# Tuning a minibinder against a DUF559 domain

The target is a DUF559 domain-containing protein from Cystobacterineae.

Target sequence: MPKRKNVVSGDVPEHMKDLAQENRENPTEAEAILWKQLMNKNLGVTFWRQHCLNIDDHNYIVDFFCESLNLVVEVDGPAHQFNQKNDAIREWRIKKLGTRMMRFSNEEVLKNPKRVANKILNAMNEI

Starting binder sequence: MSREAVISAMEFVLRAPEKGNLEAIKIGYAGLKRMLPSVKDPNFRQKLERFLRFAERYLEKHEKQ

This is the structural model for those sequences.
């Protein structure tokens, strides 16, 4: 059964779909490298990249999403910290509905993408 | 220019279409363009550049109306 791309519960505004598409067309190097590990059910489940989530009338785009496991995976630079208020609120909203989040630095993905993929696979098997 | 200021401006622009506020998008886009040269991190700069392309396309689409 095919899963909806770019849509979770509720309608996502068209401009959010357009931004997600722009991001898919112009991935960062780390995003592209990690996608090669996740695409085509390489870990046994389907991931969607640059996926829109609607949570309590807030729209977010996440780097990678597996709907069957309710799992978000994100790649971020070294300056991305939980001490930023807006990032903390976003993470809290995503997690409060039972969504799991994993974050990896750009350096981790660039240096050893296979190790990152194995960490994701191990987290999947702990469900 | 701080990373937090850039992120806040991007979020402001992203939420403006839901309110039909084209002027807010124009103002935020101009501000983000001014911030771009000060963004040193290549990964974050690329994310800002693709966001600016999105905003440009949005403005082009809706200003013709």
């Amino acid at each position: 059964m095919p899963k909806r791309k770019n849509v979770v519960s509720g309608d996502v505004p068209e401009h959010m779909k357009d931004l997600a598409q722009e991001n898919r067309e112009n991935p960062t190097e780390a995003e592209a490298i990690l996608w090669k590990q996740l695409m085509n059910k390489n870990l046994g489940v389907t991931f969607w990249r640059q996926h829109c989530l609607n949570i309590d009338d807030h729209n977010y785009i996440v780097d990678f999403f597996c709907e069957s496991l309710n799992l978000v995976v994100e790649v971020d630079g070294p300056a991305h910290q939980f001490n930023q208020k807006n990032d903390a609120i976003r993470e809290w909203r995503i997690k409060k509905l039972g969504t799991r989040m994993m974050r990896f630095s750009n350096e981790e993905v660039l240096k050893n993408p296979k190790r990152v993929a194995n960490k994701i696979l191990n987290a999947m098997n702990e469900i | 220019m701080s990373r937090e200021a850039v992120i806040s401006a991007m979020e402001f622009v992203l939420r403006a279409p839901e309110k039909g506020n084209l002027e807010a998008i124009k103002i935020g886009y101009a501000g983000l363009k001014r911030m771009l040269p000060s963004v040193k991190d290549p990964n974050f700069r690329q994310k800002l550049e693709r966001f600016l392309r999105f905003a440009e396309r949005y403005l082009e689409k809706h200003e013709k109306q």

All structures and binding effects described here come from computation, not from measurement.

## 1. Binder position 53

Changing arginine 53 to glutamine is expected to hurt binding badly. On the binder's third helix, Arg53 forms a salt bridge with target Glu22 and a hydrogen bond to target Asn26. The shorter, neutral glutamine hardly reaches either, which probably outweighs the contacts gained elsewhere. The starting sequence remains the working design.

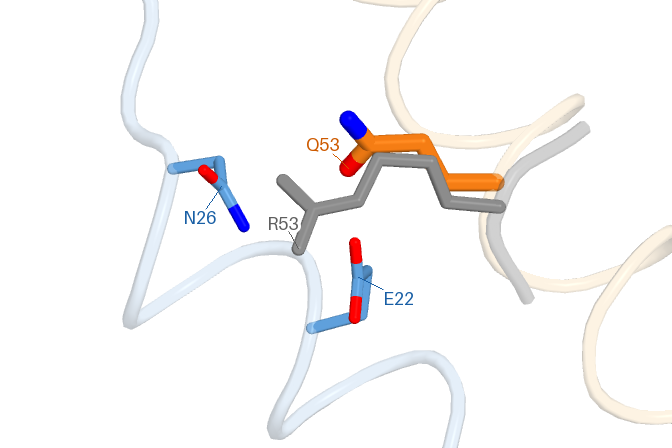
Arginine 53 to glutamine near target Glu22 and Asn26, with the old side chain gray, the new one orange and target residues blue. These views use one predicted model apiece and draw its polar contacts as dashes; the text goes by what most predictions agree on, which may be fewer bonds.

## 2. Binder position 17

Proline 17 to alanine, in the first helix, is expected to help and enters the working design. Both residues rest against target His15. Elsewhere, binder Lys61 gains a salt bridge to target Asp18, although binder Leu14 loses its backbone hydrogen bond to His15. The contacts give no clear explanation, but alanine may simply suit the helix better than proline.

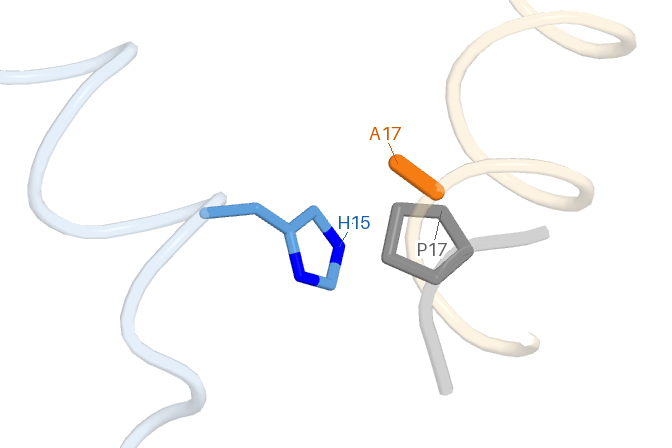
Proline 17 to alanine beside target His15.

## 3. Binder positions 10, 51 and 54

This variant combines methionine 10 to valine, phenylalanine 51 to leucine and phenylalanine 54 to tyrosine. It is expected to hurt considerably and is dropped. Position 10 has no lasting target contact either way. Tyr54 adds a hydrogen bond to the backbone of target His15, but Leu51 largely loses Phe51's contact with target Leu19, and binder Leu14 loses that partner too. Poorer hydrophobic cover of Leu19 is a plausible cause.

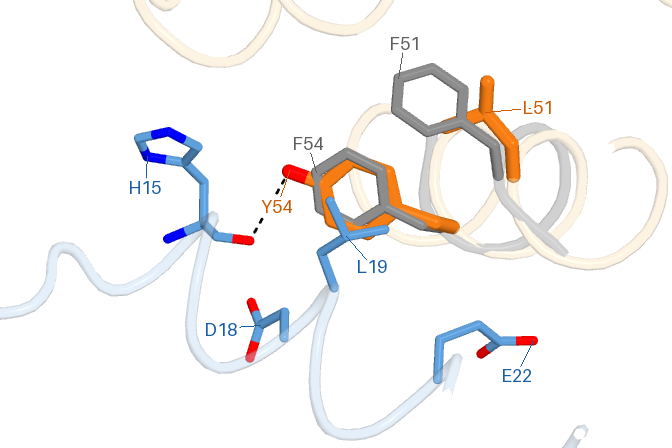
Phenylalanine 54 to tyrosine and phenylalanine 51 to leucine, with target His15, Asp18, Leu19 and Glu22.

## 4. Binder position 57

With arginine 57 to glutamate, the expected harm is large, so the working design stays. Arg57, on the third helix, pairs with target Glu22 and Glu25, whereas the variant has no reliable bound model. A negative charge facing two glutamates probably turns attraction into repulsion.

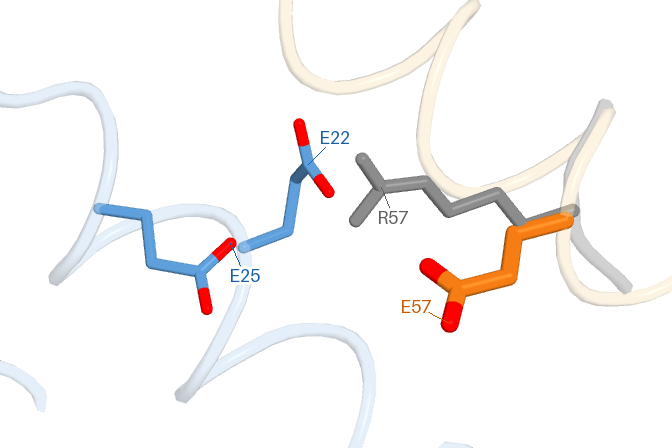
Arginine 57 to glutamate, overlaid on the earlier pose near target Glu22 and Glu25.

## 5. Binder positions 3, 18 and 46

Together, arginine 3 to methionine, glutamate 18 to aspartate and glutamine 46 to arginine are expected to help, and all three are carried forward. Met3 gives up a salt bridge to target Asp76 but packs against target Pro78 as well as Phe82, a good setting for a nonpolar chain. Binder Asp18 hydrogen-bonds to target His15, where glutamate only packed. Arg46 lies along target Asn26 and Thr28, and its backbone hydrogen-bond partner is target Pro27 instead of Asn26. No single substitution can take the credit.

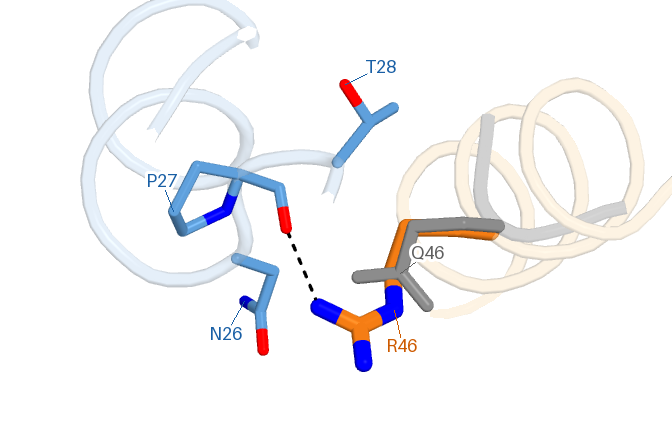
Glutamine 46 to arginine beside target Asn26, Pro27 and Thr28.

## 6. Binder position 57

Arginine 57 to glutamate, now made in the updated working design, is again expected to hurt severely and is discarded. Arg57 still pairs with target Glu22 and Glu25, and the glutamate variant cannot be placed with confidence. The recent gains apparently cannot offset this charge reversal.

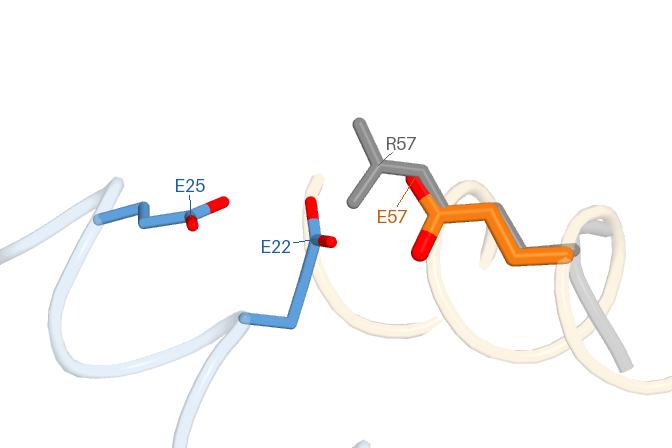
Arginine 57 to glutamate on the earlier pose, with target Glu22 and Glu25.

## 7. Binder positions 3, 43 and 58

Methionine 3 to glutamate, asparagine 43 to aspartate and tyrosine 58 to phenylalanine are expected to make little difference and are not kept. Asp43, early in the third helix, hydrogen-bonds to target Thr28 and Asn106, which asparagine only packed against. Glu3 keeps target Phe82 but loses Pro78, while Phe58 meets target His15 as tyrosine did. Gains and losses may cancel.

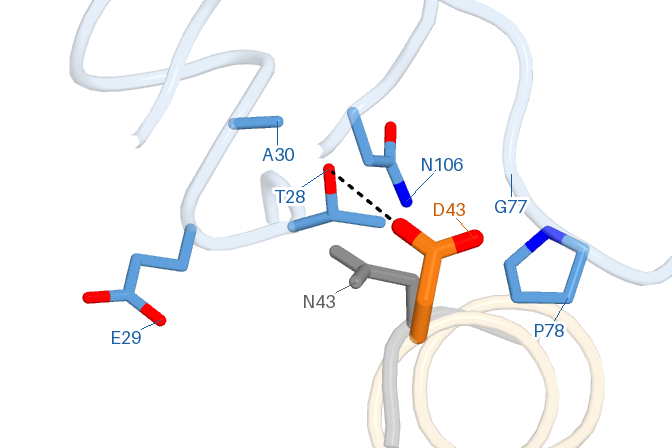
Asparagine 43 to aspartate among target Thr28, Gly77, Pro78 and Asn106.

## 8. Binder position 4

No real change is expected from glutamate 4 to leucine, so glutamate stays. Near the start of the first helix, Glu4 just grazes target Phe82, while leucine rests on target Asn83. A greasy side chain probably gains little from that polar partner.

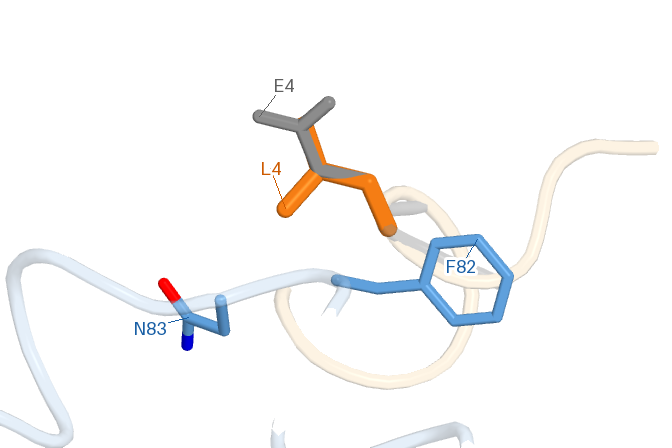
Glutamate 4 to leucine near target Phe82 and Asn83.

## 9. Binder positions 7, 47 and 50

Isoleucine 7 to leucine, lysine 47 to arginine and arginine 50 to tyrosine are together expected to hurt greatly, and none is retained. No dependable complex emerges. In the working design, Ile7 touches target Ala79 and Asn83, and Lys47 touches target Thr28. Arg50 hydrogen-bonds to target Asn23 and the Asn26 backbone while forming a salt bridge with target Glu31. An uncharged ring could hardly reproduce that network, making Tyr50 the main suspect.

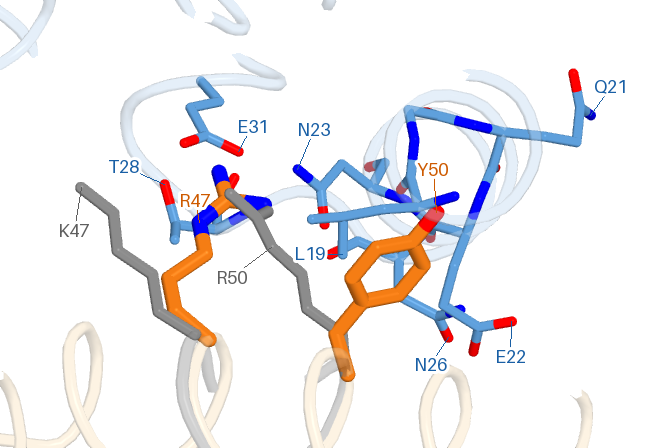
Arginine 50 to tyrosine and lysine 47 to arginine, overlaid on the earlier pose near target Asn23, Asn26, Thr28 and Glu31.

## 10. Binder position 54

Phenylalanine 54 to valine is expected to hurt a great deal and is set aside. The ring of Phe54 spans target His15, Asp18, Leu19 and Glu22 along one helix, and without it the binding pose becomes uncertain. Valine is hydrophobic too, but probably too small to cover this surface, and it is a poorer helix former.

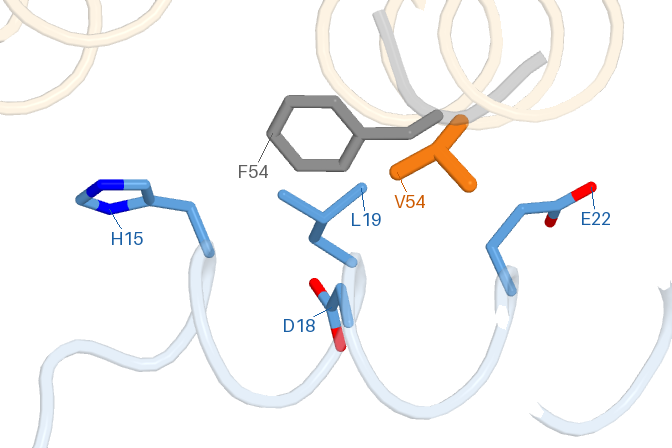
Phenylalanine 54 to valine on the earlier pose, with target His15, Asp18, Leu19 and Glu22.

## 11. Binder positions 14, 44 and 58

Leucine 14 to isoleucine, phenylalanine 44 to glutamate and tyrosine 58 to arginine are expected to hurt, leaving the working design unchanged. Ile14 still touches target Leu19, and Arg58 keeps target His15 while adding a salt bridge to target Asp18. Glu44 trades packing on target Ala79 for hydrogen bonds to target Asn106 and the Gly77 backbone. Binder Ile7 also loses Ala79 and Asn83. The new polar contacts may not repay the lost packing and the cost of stripping water from charged groups.

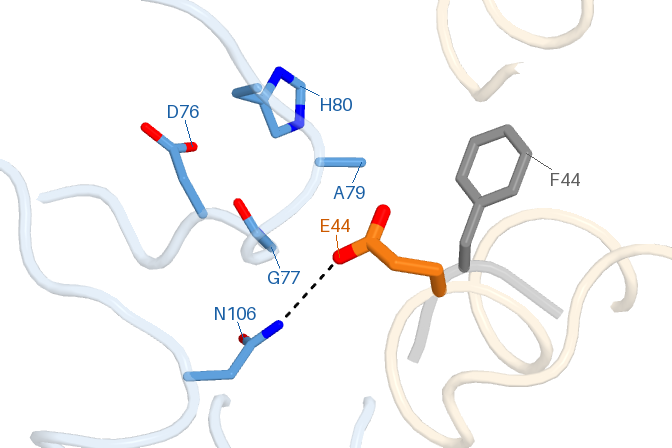
Phenylalanine 44 to glutamate near target Asp76, Gly77, Ala79 and Asn106.

## 12. Binder positions 41, 46 and 50

For aspartate 41 to tyrosine, arginine 46 to glutamate and arginine 50 to glutamate, the expected damage is severe, and the variant is abandoned. It yields no credible bound structure. Asp41, in a binder loop, had rested on target Pro78, while both arginines donated hydrogen bonds to the target backbone at Asn26 and Pro27. Glutamate normally cannot donate these, and at position 50 it would probably repel target Glu31.

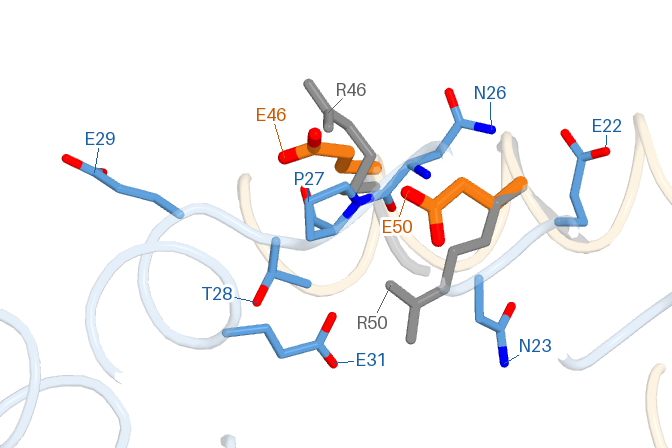
Arginine 50 to glutamate and arginine 46 to glutamate, overlaid on the earlier pose near target Asn23, Asn26, Pro27 and Glu31.

## 13. Binder positions 7, 18 and 46

Isoleucine 7 to valine, aspartate 18 to glutamate and arginine 46 to glutamine are expected to be roughly neutral and are not adopted. Val7 packs against target Pro78, Ala79 and Phe82 rather than Ala79 and Asn83. Glu18 touches target His15 without the hydrogen bond. Gln46 preserves the bond to the target's Pro27 backbone, suggesting that a neutral donor can serve here.

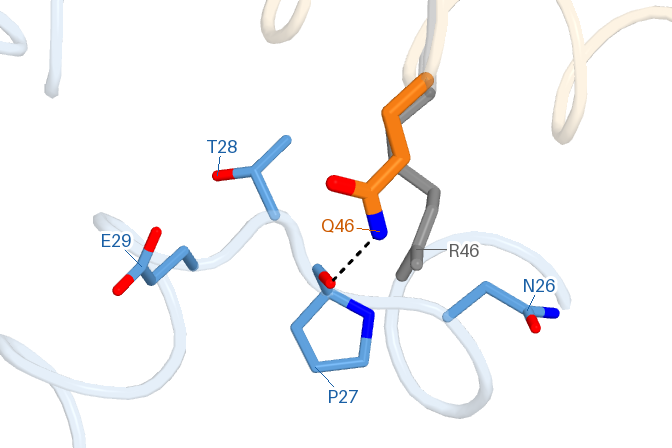
Arginine 46 to glutamine beside target Asn26, Pro27, Thr28 and Glu29.

## 14. Binder positions 4, 53 and 57

The combination of glutamate 4 to arginine, arginine 53 to valine and arginine 57 to histidine is expected to hurt heavily and is dropped. Its position on the target is unresolved. Glu4 made only a glancing contact with target Phe82, so the likelier cause is removing both arginines that pair with target Glu22. Valine is uncharged, and histidine is short and mostly neutral.

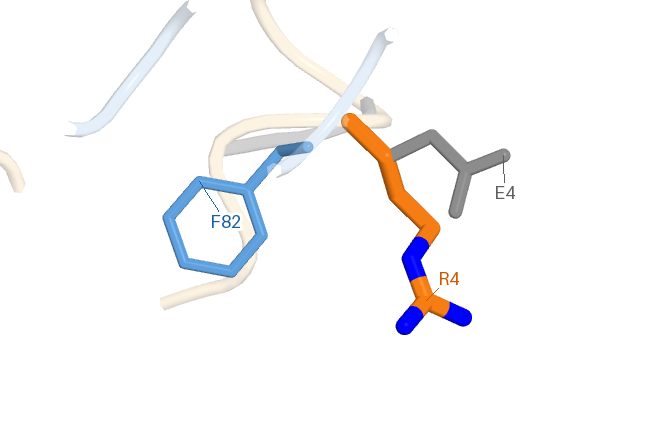
Glutamate 4 to arginine on the earlier pose, near target Phe82.

## 15. Binder position 7

Isoleucine 7 to leucine alone is expected to leave binding about the same, and isoleucine stays. Leucine keeps target Ala79 but loses Asn83, while binder Met3 picks up Ala79. This tolerance points to the substitutions at positions 47 and 50 as the trouble in variant 9.

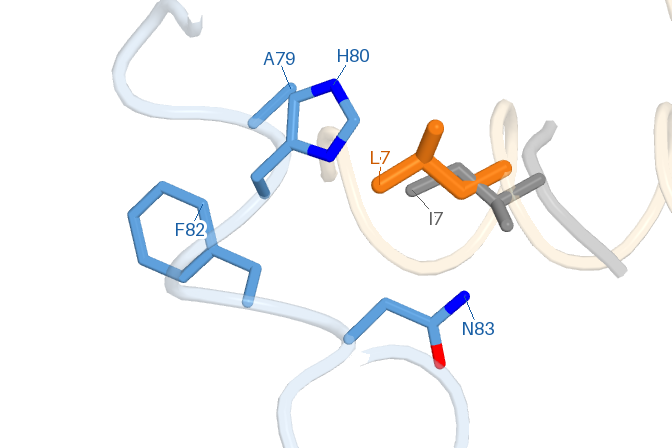
Isoleucine 7 to leucine near target Ala79, His80, Phe82 and Asn83.

## 16. Binder positions 18, 44 and 50

Aspartate 18 to glutamate, phenylalanine 44 to leucine and arginine 50 to tryptophan are expected to hurt sharply, so none is kept. There is no trustworthy pose to inspect. Glu18 was tolerated in variant 13, and Leu44 might cover target Ala79 less well than phenylalanine. Suspicion falls mainly on Trp50, which is bulky and lacks the charge to pair with target Glu31.

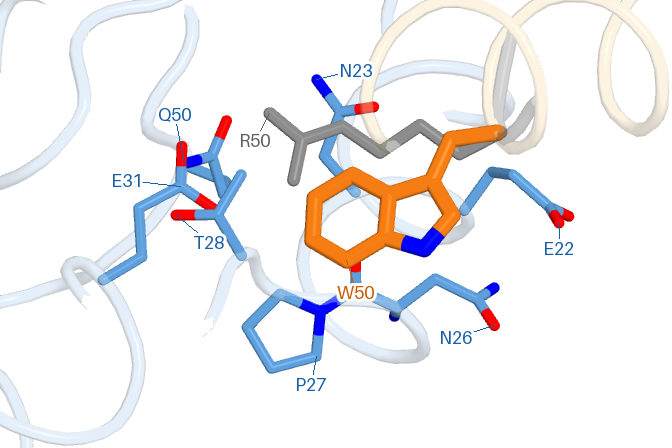
Arginine 50 to tryptophan, overlaid on the earlier pose near target Asn23, Asn26, Thr28 and Glu31.

## 17. Binder positions 7, 43 and 64

Isoleucine 7 to valine, asparagine 43 to aspartate and lysine 64 to alanine are expected to help, and this variant becomes the working design. Asp43 adds hydrogen bonds to target Thr28 and Asn106 and packs against target Pro78. Val7 keeps Asn83 on the target but loses Ala79. Position 64, in the binder's tail, has no persistent contact before or after. The new hydrogen bonds are a tempting explanation, but Asp43 and Val7 each appeared earlier in neutral variants, so the source of the gain is unsettled.

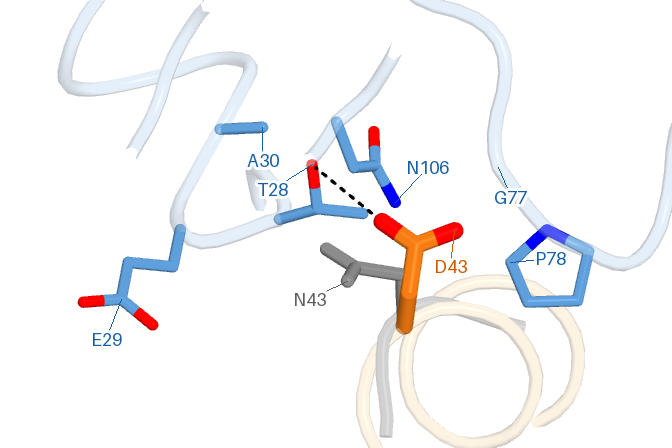
Asparagine 43 to aspartate with target Thr28, Glu29, Pro78 and Asn106.

## 18. Binder positions 47, 53 and 54

A large loss is expected from lysine 47 to threonine, arginine 53 to asparagine and phenylalanine 54 to lysine, and the working design stands. The variant has no well-defined bound arrangement. Lys47 had touched target Thr28, Arg53 had paired with target Glu22, and Phe54 had covered target Leu19 and its neighbors. Replacing either of the last two alone was already predicted to be costly, so both probably contribute.

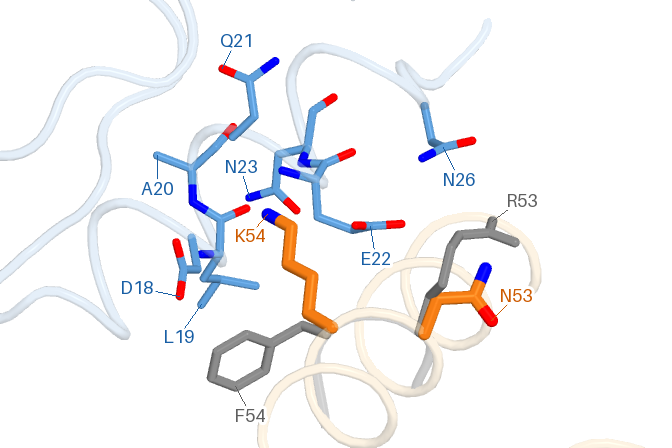
Phenylalanine 54 to lysine and arginine 53 to asparagine on the earlier pose, near target Asp18, Leu19, Glu22 and Asn26.

## 19. Binder positions 46, 53 and 61

Arginine 46 to tyrosine, arginine 53 to glutamine and lysine 61 to arginine are expected to hurt substantially and are not carried forward. No convincing complex is obtained. Arg61 could in principle keep lysine's salt bridge to target Asp18, while Tyr46 may lose the bond to the target's Pro27 backbone. Gln53 removes a charged partner of target Glu22, as in variant 1, and could explain the result alone.

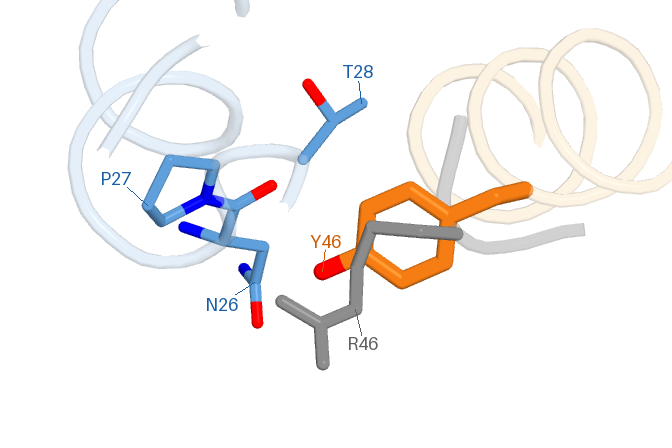
Arginine 46 to tyrosine beside target Asn26, Pro27 and Thr28.

## The resulting design

The best design is variant 17, which has a confidently modelled interface and is predicted to bind far better than the start. It carries Met3, Val7, Ala17, Asp18, Asp43, Arg46 and Ala64.

Final binder sequence: MSMEAVVSAMEFVLRAADKGNLEAIKIGYAGLKRMLPSVKDPDFRRKLERFLRFAERYLEKHEAQ

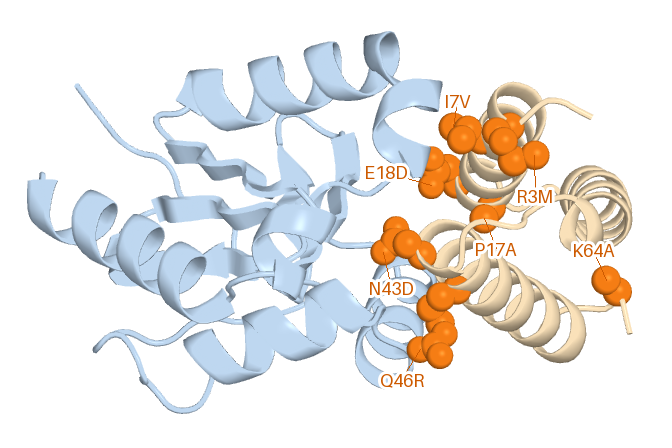
The final complex, with the target pale blue, the binder pale orange and side chains that differ from the start as orange spheres.

## What this target wants from a binder

The predictions favor long, positive side chains on the binder's third helix. Arg53 pairs with target Glu22, and Arg50 links target Asn23, Asn26 and Glu31. Every variant replacing either is expected to hurt badly, though position 50 was never changed alone. Arginine is also favored at 57, where glutamate is strongly disfavored, even though its salt bridges are not steady contacts in the final model.

Beside these charges, the models favor a large aromatic, Phe54, across target His15, Asp18, Leu19 and Glu22. With less direct evidence, they also favor Phe51 on target Leu19 and Phe44 on target Ala79 and Phe82.

Around this core, the preferred design has alanine rather than proline at 17, a hydrogen-bond donor at 46 for the target's Pro27 backbone, and aspartate at 43 for target Thr28 and Asn106. Binder positions 4 and 7 appear more forgiving. The predictions argue against placing acids opposite target Glu22, Glu25 and Glu31, shrinking Phe54, or trading the charge at 50 or 53 for a neutral side chain.